Reading nanobody side-chain swaps against a nicotinamide-nucleotide amidase

The binder, a nanobody, covers a patch of nicotinamide-nucleotide amidase from Bacteroidota where an exposed β-strand runs between helices. This surface offers backbone hydrogen-bonding groups, hydrophobic side chains and several charged residues. All complexes described here are computed models, so the binding outcomes drawn from them are predictions, not measurements.

Target sequence: MPSILVTKSSKHLVANRLTIAFAESATAGRAAAEYSMVEDSGKLLKGGLVCYDACLKETILGVPTEMIKKYTPESAEVTKELAHRLKSLIDADVQVAITGLTSSGGSETLQKPVGTMFIHLVTKDKSIGIKEIFKGSPEEIVMQTIDQVAQLLLTYV

Starting nanobody: EVQLLESGGGEVQPGGSLRLSCAASGFTVSDYGMSWYRQAPGKQREWVSTIFTDDDTKYAESVKGRFTISRDNAKNTLYLQMSSLRAEDTAVYYCAKSKYQLYDSHDEALIDYWGQGTLVTVKP

The predicted pose of the binder on its target:
Amino acid sequence: MPSILVTKSSKHLVANRLTIAFAESATAGRAAAEYSMVEDSGKLLKGGLVCYDACLKETILGVPTEMIKKYTPESAEVTKELAHRLKSLIDADVQVAITGLTSSGGSETLQKPVGTMFIHLVTKDKSIGIKEIFKGSPEEIVMQTIDQVAQLLLTYV
Amino acid sequence: EVQLLESGGGEVQPGGSLRLSCAASGFTVSDYGMSWYRQAPGKQREWVSTIFTDDDTKYAESVKGRFTISRDNAKNTLYLQMSSLRAEDTAVYYCAKSKYQLYDSHDEALIDYWGQGTLVTVKP
């Protein structure tokens, strides 16, 4: 059941005849799934890649190994690279990449606590990257991230 | 309530320097992307520089190497150090707060608050 923001952003994309694709790590395909449930989803959603395991960022999207080692898989730099490289795999007007930390037991630090999410959005004209630190359960963090993507789409596209 | 107050504008000779300040209240400067924009008479407002939440900085090509954006988190203040000023730098300079914790991009649509502006005049 898509949120108000997902619904509004999907109508905006359809009205402008724009398509979208996702490269998802921590959201694990949930962003694409929410956009698949809107009216006219077949006109806007091209697909996505779930690159949850860090090696898939390299083997499927070609993110350089040294970049992943230097910045970690959950970083502004890797998320930006995912968004740009996704275009070669899925030809959509808007490319969205998401990485981050939805639960404990991973790579969290004081500067990158649980709830830290990186979002990068690429269009023909724009490349936009934001970091947010969301609170709540893993699902709450995921859903807040998806709503933040929706807000960026409404603001930029 | 969010407020941005610019100061430090004035008249300067070509090749001179000025330091603009933007005192912020109602939010913590280090939590958001902070930018300078400028608007010359009869022209569209244009982006000058942004400092991101991780202290990375970006500059418009026209000012790169001459302008430096910085902030003082203890004073909750954003700065623009301008040097090697030229006649084409004459404009009203605006401090701007993004609505997001930006690590990349500059787009006026990302801005939720603007200062009143401070005039910089570079004499011919």

Residues are numbered sequentially along each chain, without an antibody numbering scheme. At the start, the binder's CDR3 loop lies along the target strand that carries G129 and K131. Each round makes one or more swaps in the parent, meaning the best binder so far.

1. The swap T53I in CDR2 is predicted to boost binding. Threonine has no lasting contact with the target, whereas isoleucine rests against target K131. A lysine has a long hydrocarbon stem beneath its charge, which probably suits the more hydrophobic side chain. I53 is carried forward.

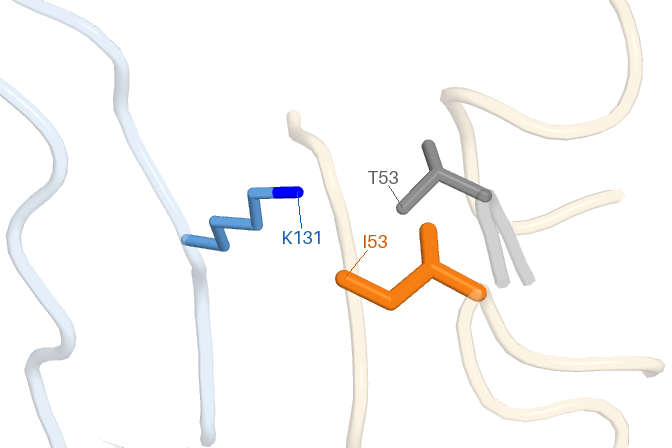
T53I beside target K131, with the old side chain in gray, the new one in orange and the target in blue. Dashes in these pictures mark polar contacts in a single prediction; the description keeps to bonds found in a majority of the models.

2. With G33S in CDR1, predicted affinity falls sharply. The glycine makes no consistent target contact, and the serine variant cannot be placed reliably, so contacts do not explain the loss. Glycine may allow a backbone shape or tight fit that the nanobody itself needs. The parent keeps G33.

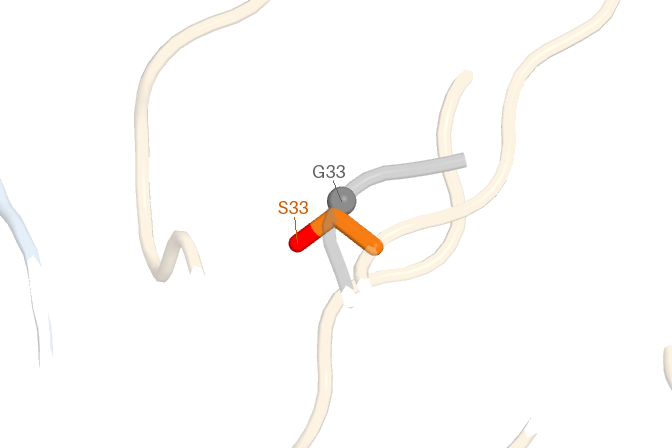
G33S, with no target residue near enough to draw.

3. Predicted binding is much weaker after D104L in CDR3. The aspartate forms a salt bridge with target K80, lies against H120 and S127, hydrogen-bonds to S127 and pairs its backbone with G129. Leucine offers neither charge nor side-chain hydrogen bonds, a likely reason that its model finds no convincing placement. D104 stays.

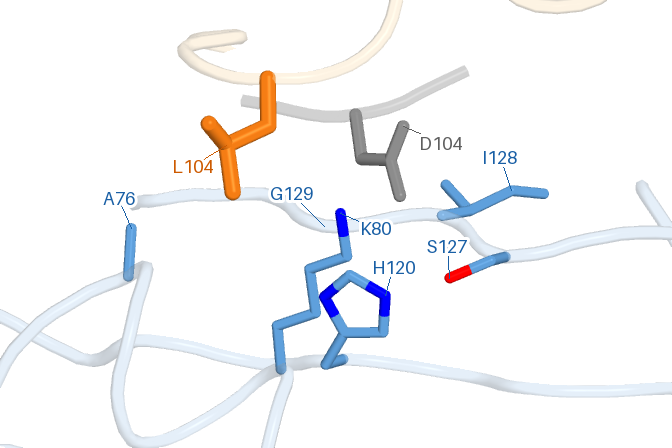
D104L among target K80, H120, S127 and G129.

4. Predicted affinity rises with H106T in CDR3. Neither histidine nor threonine holds a persistent contact with the target, so the interface gives no direct explanation. The smaller, β-branched residue might favor the loop's bound shape. T106 joins I53 in the parent.

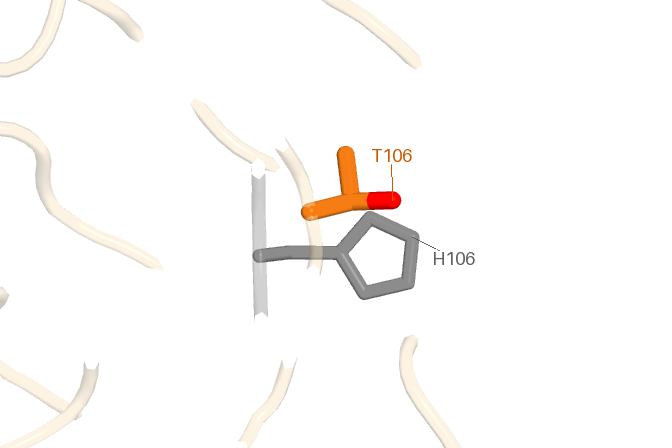
H106T, with no target residue within drawing range.

5. Y100L in CDR3 is far inferior by the score. The tyrosine sits on a hydrophobic patch formed by target I130, L152 and Y156, and with leucine the modelled complex becomes uncertain. Hydrophobicity alone seems insufficient here, perhaps because spanning the patch takes the reach of a ring. The swap is dropped.

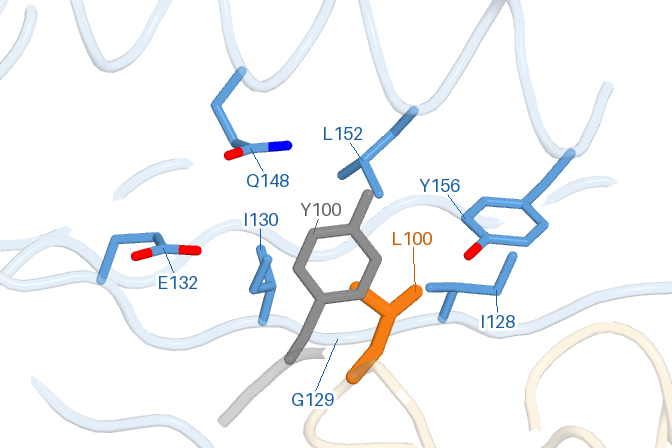
Y100L facing target I130, L152 and Y156.

6. K58Q in CDR2 is predicted to diminish binding greatly. The lysine sits near the like charge of target K80, while glutamine hydrogen-bonds to target E77. Other contacts shift too: binder I53 and Q101 stop resting on target K131, and binder F52 settles against it. Binder D54 leaves target E77 to form a salt bridge with K131 and touch I133. Much of this looks favorable, so the contacts do not readily explain the loss. K58 is retained.

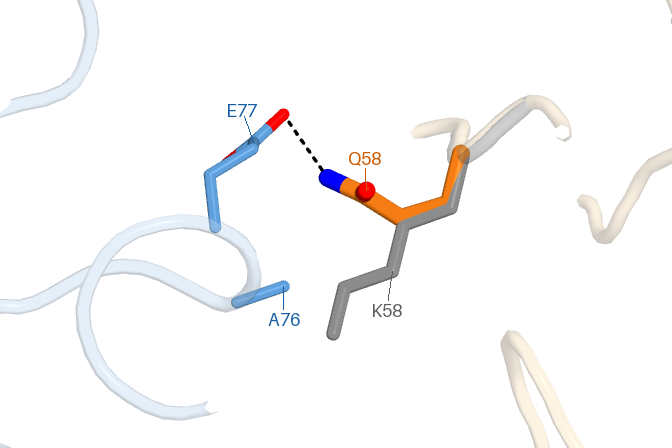
K58Q near target A76 and E77, with the old binder laid onto the new pose.

7. Predicted binding is essentially unchanged by A109S in CDR3. Alanine and serine both lean on target Y156, so the added hydroxyl appears to bring little benefit or cost. The parent keeps A109.

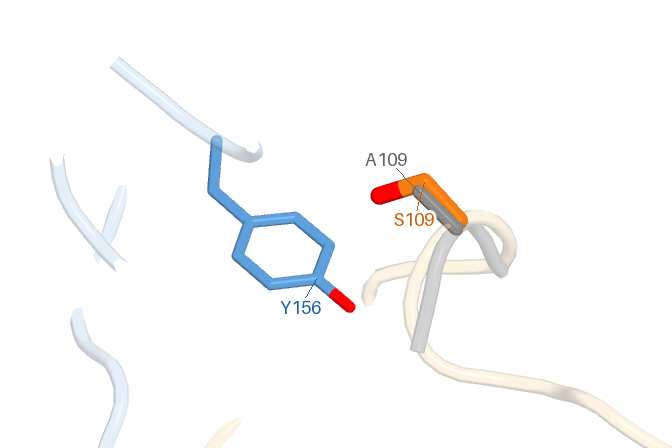
A109S next to target Y156.

8. This round combines L102H, D104T and L110Y in CDR3, and predicted affinity falls steeply. In the parent, L102 grazes target G129 and I130, D104 bonds with target K80, H120 and S127, and L110 rests on target I128 and Y156. The variant has no dependable placement. Round 3 makes the lost aspartate a suspect, but the effects cannot be separated, and none of the swaps is kept.

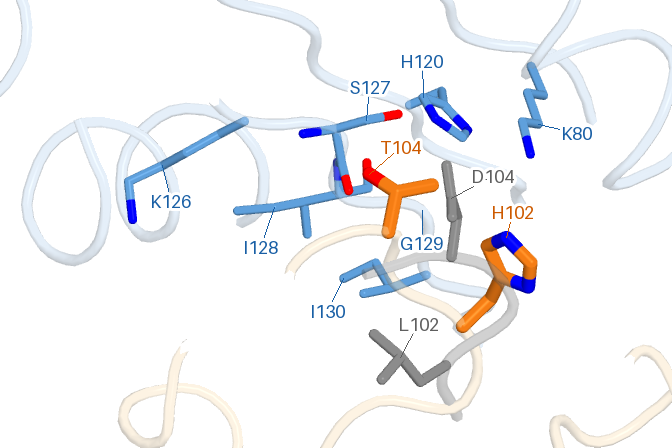
D104T and L102H near target K80, H120 and G129, with the variant laid onto the parent's pose.

9. L102S on its own leaves predicted binding greatly reduced. Leucine only brushes target G129 and I130, yet the serine variant fails to settle into a credible complex. Such light contact hardly accounts for the result, and the leucine may instead support the shape of CDR3. It stays in place.

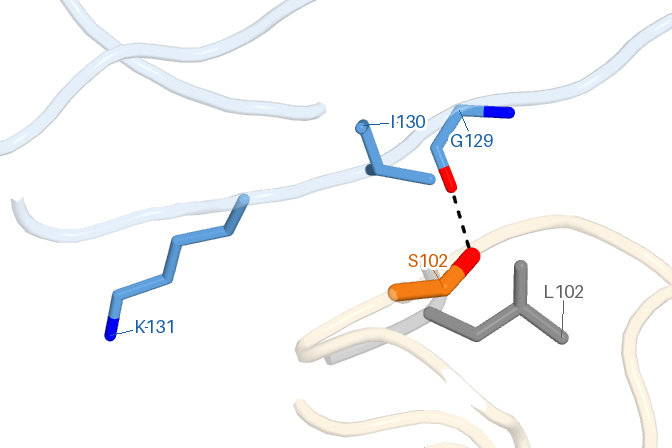
L102S alongside target G129, I130 and K131.

10. With L102N, predicted binding is also far weaker. Asparagine is closer to leucine in size but is polar, and the model again becomes unreliable. Since leucine has so little contact with the target to lose, both single swaps suggest that its hydrophobic character matters within the binder. The parent is unchanged.

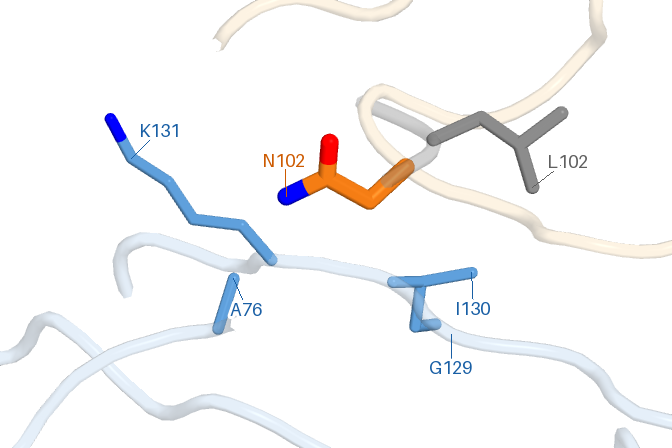
L102N near target G129, I130 and K131, with the variant laid onto the parent's pose.

11. Y103S in CDR3 is predicted to diminish binding severely. The tyrosine nestles among target A76, F118, H120, G129 and I130, and hydrogen-bonds to H120 and the backbone of I119. Serine keeps the backbone pairing with target G129 and adds a hydrogen bond to that backbone, but loses the rest. Binder D104 also loses its hydrogen bond to target H120. Strand pairing apparently cannot make up for an emptied pocket, and Y103 remains.

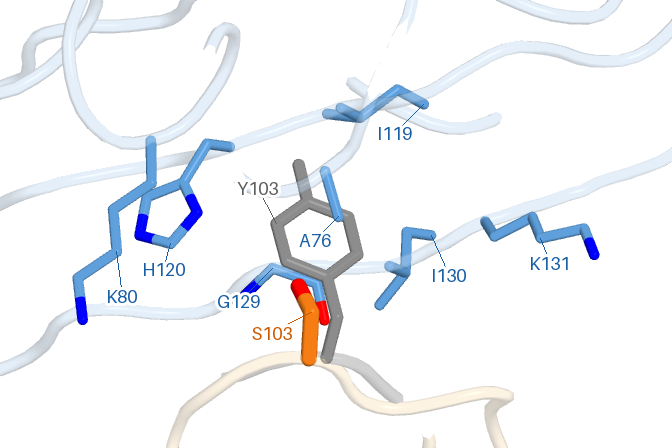
Y103S among target A76, I119, H120 and G129.

12. Together, I53T and D54N in CDR2 and Q101R in CDR3 improve predicted binding. Returning to T53 gives up the isoleucine's contact with target K131. Binder D54 sits near the like charge of target E77, whereas neutral N54 hydrogen-bonds to it, although binder D56 now lies near that glutamate. R101 keeps the glutamine's backbone pairing and packing with target K131. Trading repulsion for a hydrogen bond is a plausible source of the gain, but no swap is isolated. All three enter the parent, alongside T106.

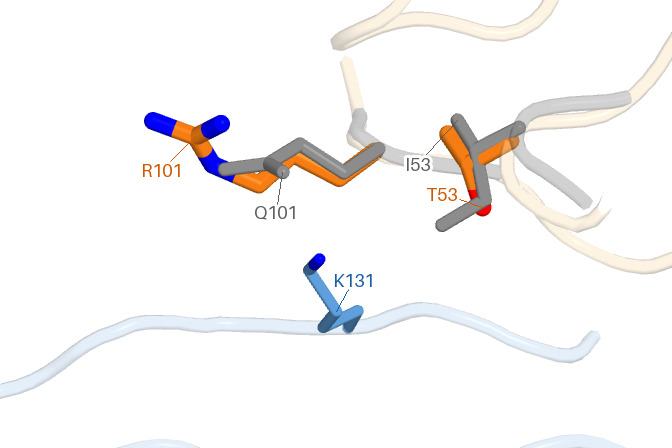
Q101R and I53T around target K131.

13. The combination Y100L, R101Y and L102F is far inferior by the score, and the binder adopts a different pose. L100 touches target I128 and I130, without the tyrosine's reach to L152 and Y156. Y101 pairs with target G129 in place of K131 and occupies the pocket that binder Y103 fills in the parent. F102 meets target K80, H120 and S127, the usual partners of binder D104. The loop thus appears to slip by two residues, putting an uncharged ring where an acid belongs. These swaps are discarded.

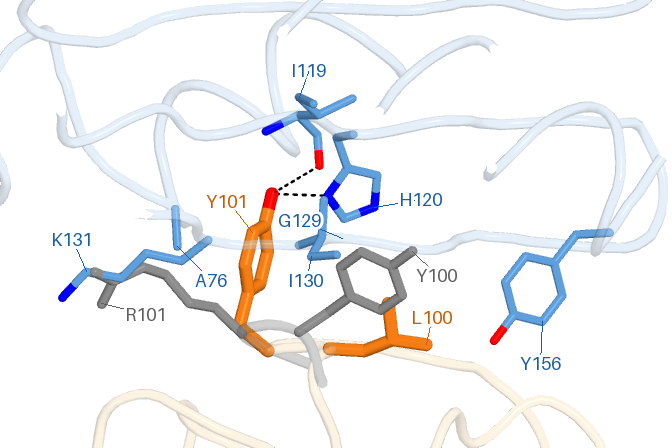
R101Y and Y100L near target H120, I130 and K131, with the old binder laid onto the new pose.

14. Y103S is tried on the current parent, and predicted affinity again falls a long way. The tyrosine has the same pocket contacts as in round 11, but this time the serine variant yields no trustworthy arrangement at all. The swaps gained in between evidently do not compensate, so Y103 is kept.

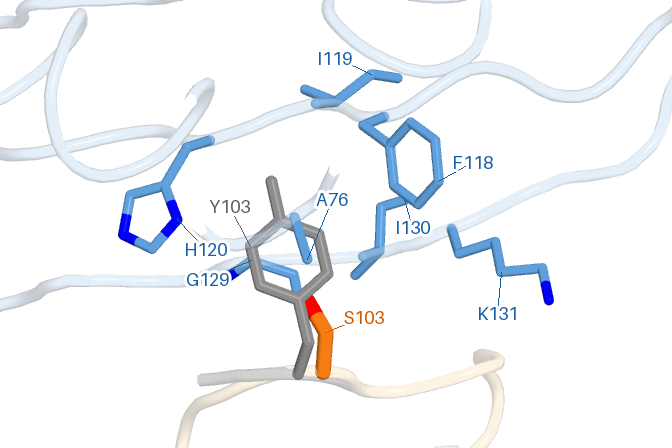
Y103S with target A76, F118, I119 and H120.

15. Predicted binding is greatly reduced by N54Y, L102D and D104R together. They replace the binder's hydrogen-bond partner for target E77, the leucine that skims the target strand, and the salt-bridge partner of target K80. The resulting complex is too uncertain to read. Arginine could repel K80, and polar residues have already fared poorly at binder position 102, but the blame cannot be assigned. The parent stands.

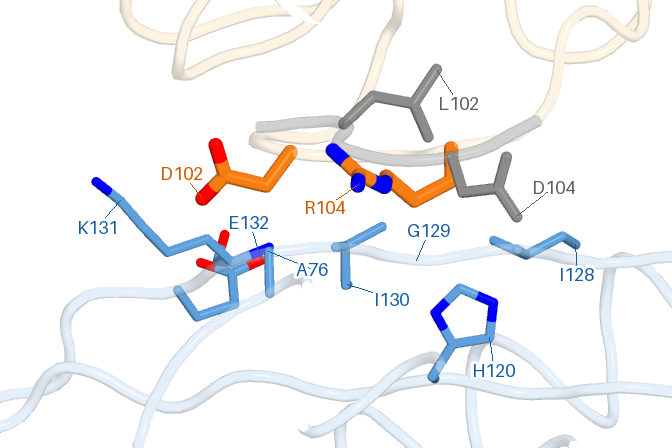
D104R and L102D near target H120, G129 and I130, with the variant laid onto the parent's pose.

16. Y100G makes predicted binding much weaker. Glycine removes the side chain that covers target I130, L152 and Y156, and the binder no longer takes up a well-defined position. Added flexibility may contribute, but the similar result with leucine points to the missing tyrosine. Y100 stays.

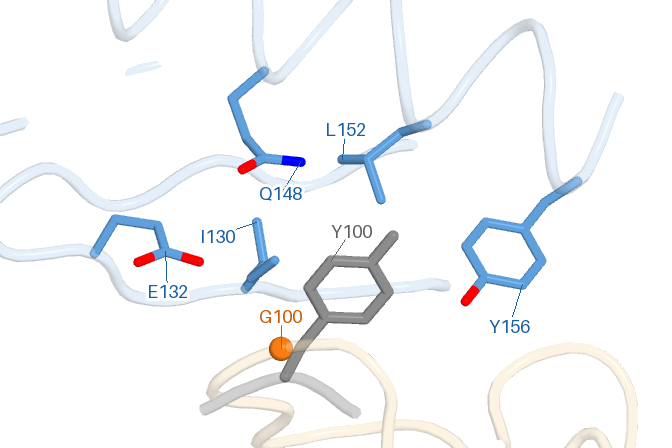
Y100G opposite target I130, L152 and Y156.

17. With T53V, N54D and R101D, predicted affinity falls heavily. In the parent, T53 has no regular target contact, N54 hydrogen-bonds to target E77, and R101 lies against target K131. The variant's contacts cannot be modelled with confidence. D54 may restore repulsion with target E77, but earlier parents tolerate it, so the other swaps or their combination probably contribute. None is carried forward.

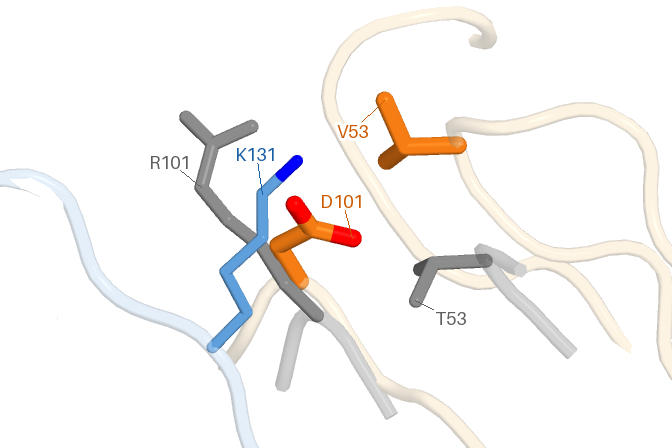
R101D and T53V beside target K131.

18. Y103F is predicted to diminish binding by a wide margin. Phenylalanine still fits against target A76, F118, G129 and I130, keeps the backbone pairing and also touches K131. However, it loses the hydrogen bond to the target's I119 backbone and its hold on H120, while binder D104 stops packing against target K80. Binder D56 and K58 no longer sit near like charges, but that does not rescue the variant. The tyrosine hydroxyl therefore seems crucial even when a ring fills the pocket, and the parent retains it.

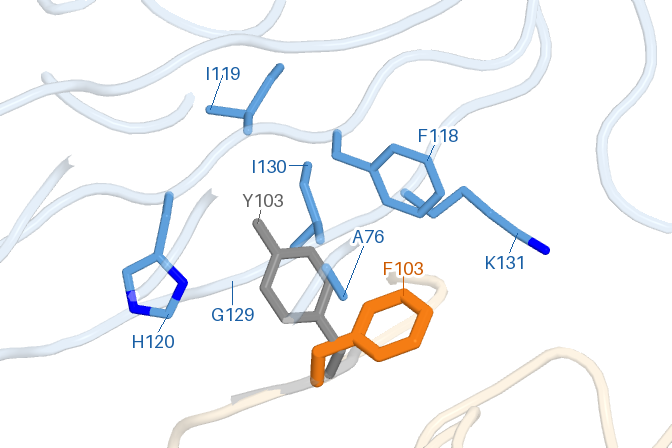
Y103F among target A76, F118, I119 and H120.

The best design overall is the parent established in round 12. It differs from the start by D54N, Q101R and H106T, its predicted binding is far stronger, and its interface is modelled with confidence.

Final nanobody: EVQLLESGGGEVQPGGSLRLSCAASGFTVSDYGMSWYRQAPGKQREWVSTIFTNDDTKYAESVKGRFTISRDNAKNTLYLQMSSLRAEDTAVYYCAKSKYRLYDSTDEALIDYWGQGTLVTVKP

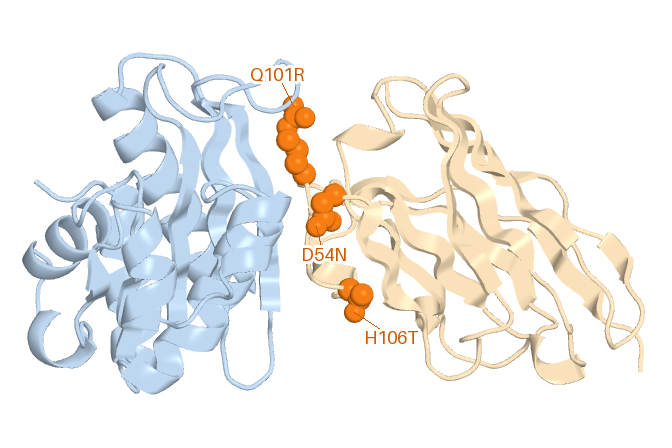
The final complex, with the target in pale blue, the binder in pale orange and the side chains that differ from the start as orange spheres.

Against this target, the predictions favor a CDR3 that pairs its backbone with target G129 and K131 and anchors itself with specific side chains. Binder position 103 needs tyrosine, with a ring for the pocket and a hydroxyl for target I119 and H120. Position 104 favors aspartate, facing target K80, H120 and S127, and position 100 favors a large aromatic residue across target I130, L152 and Y156.

Around this core, the favored design has neutral N54 bonding to target E77, R101 lying along target K131, D107 forming a salt bridge with target K126, and A109 and L110 resting on target Y156, though most of these are not tested singly. The predictions also prefer binder G33, K58, L102 and T106, for reasons the contacts leave unclear. They argue against shrinking either anchor tyrosine, removing the hydroxyl at 103 or the acid at 104, and making 102 polar. They also suggest caution with extra aromatic residues at 101 and 102, which may let the loop slip out of register.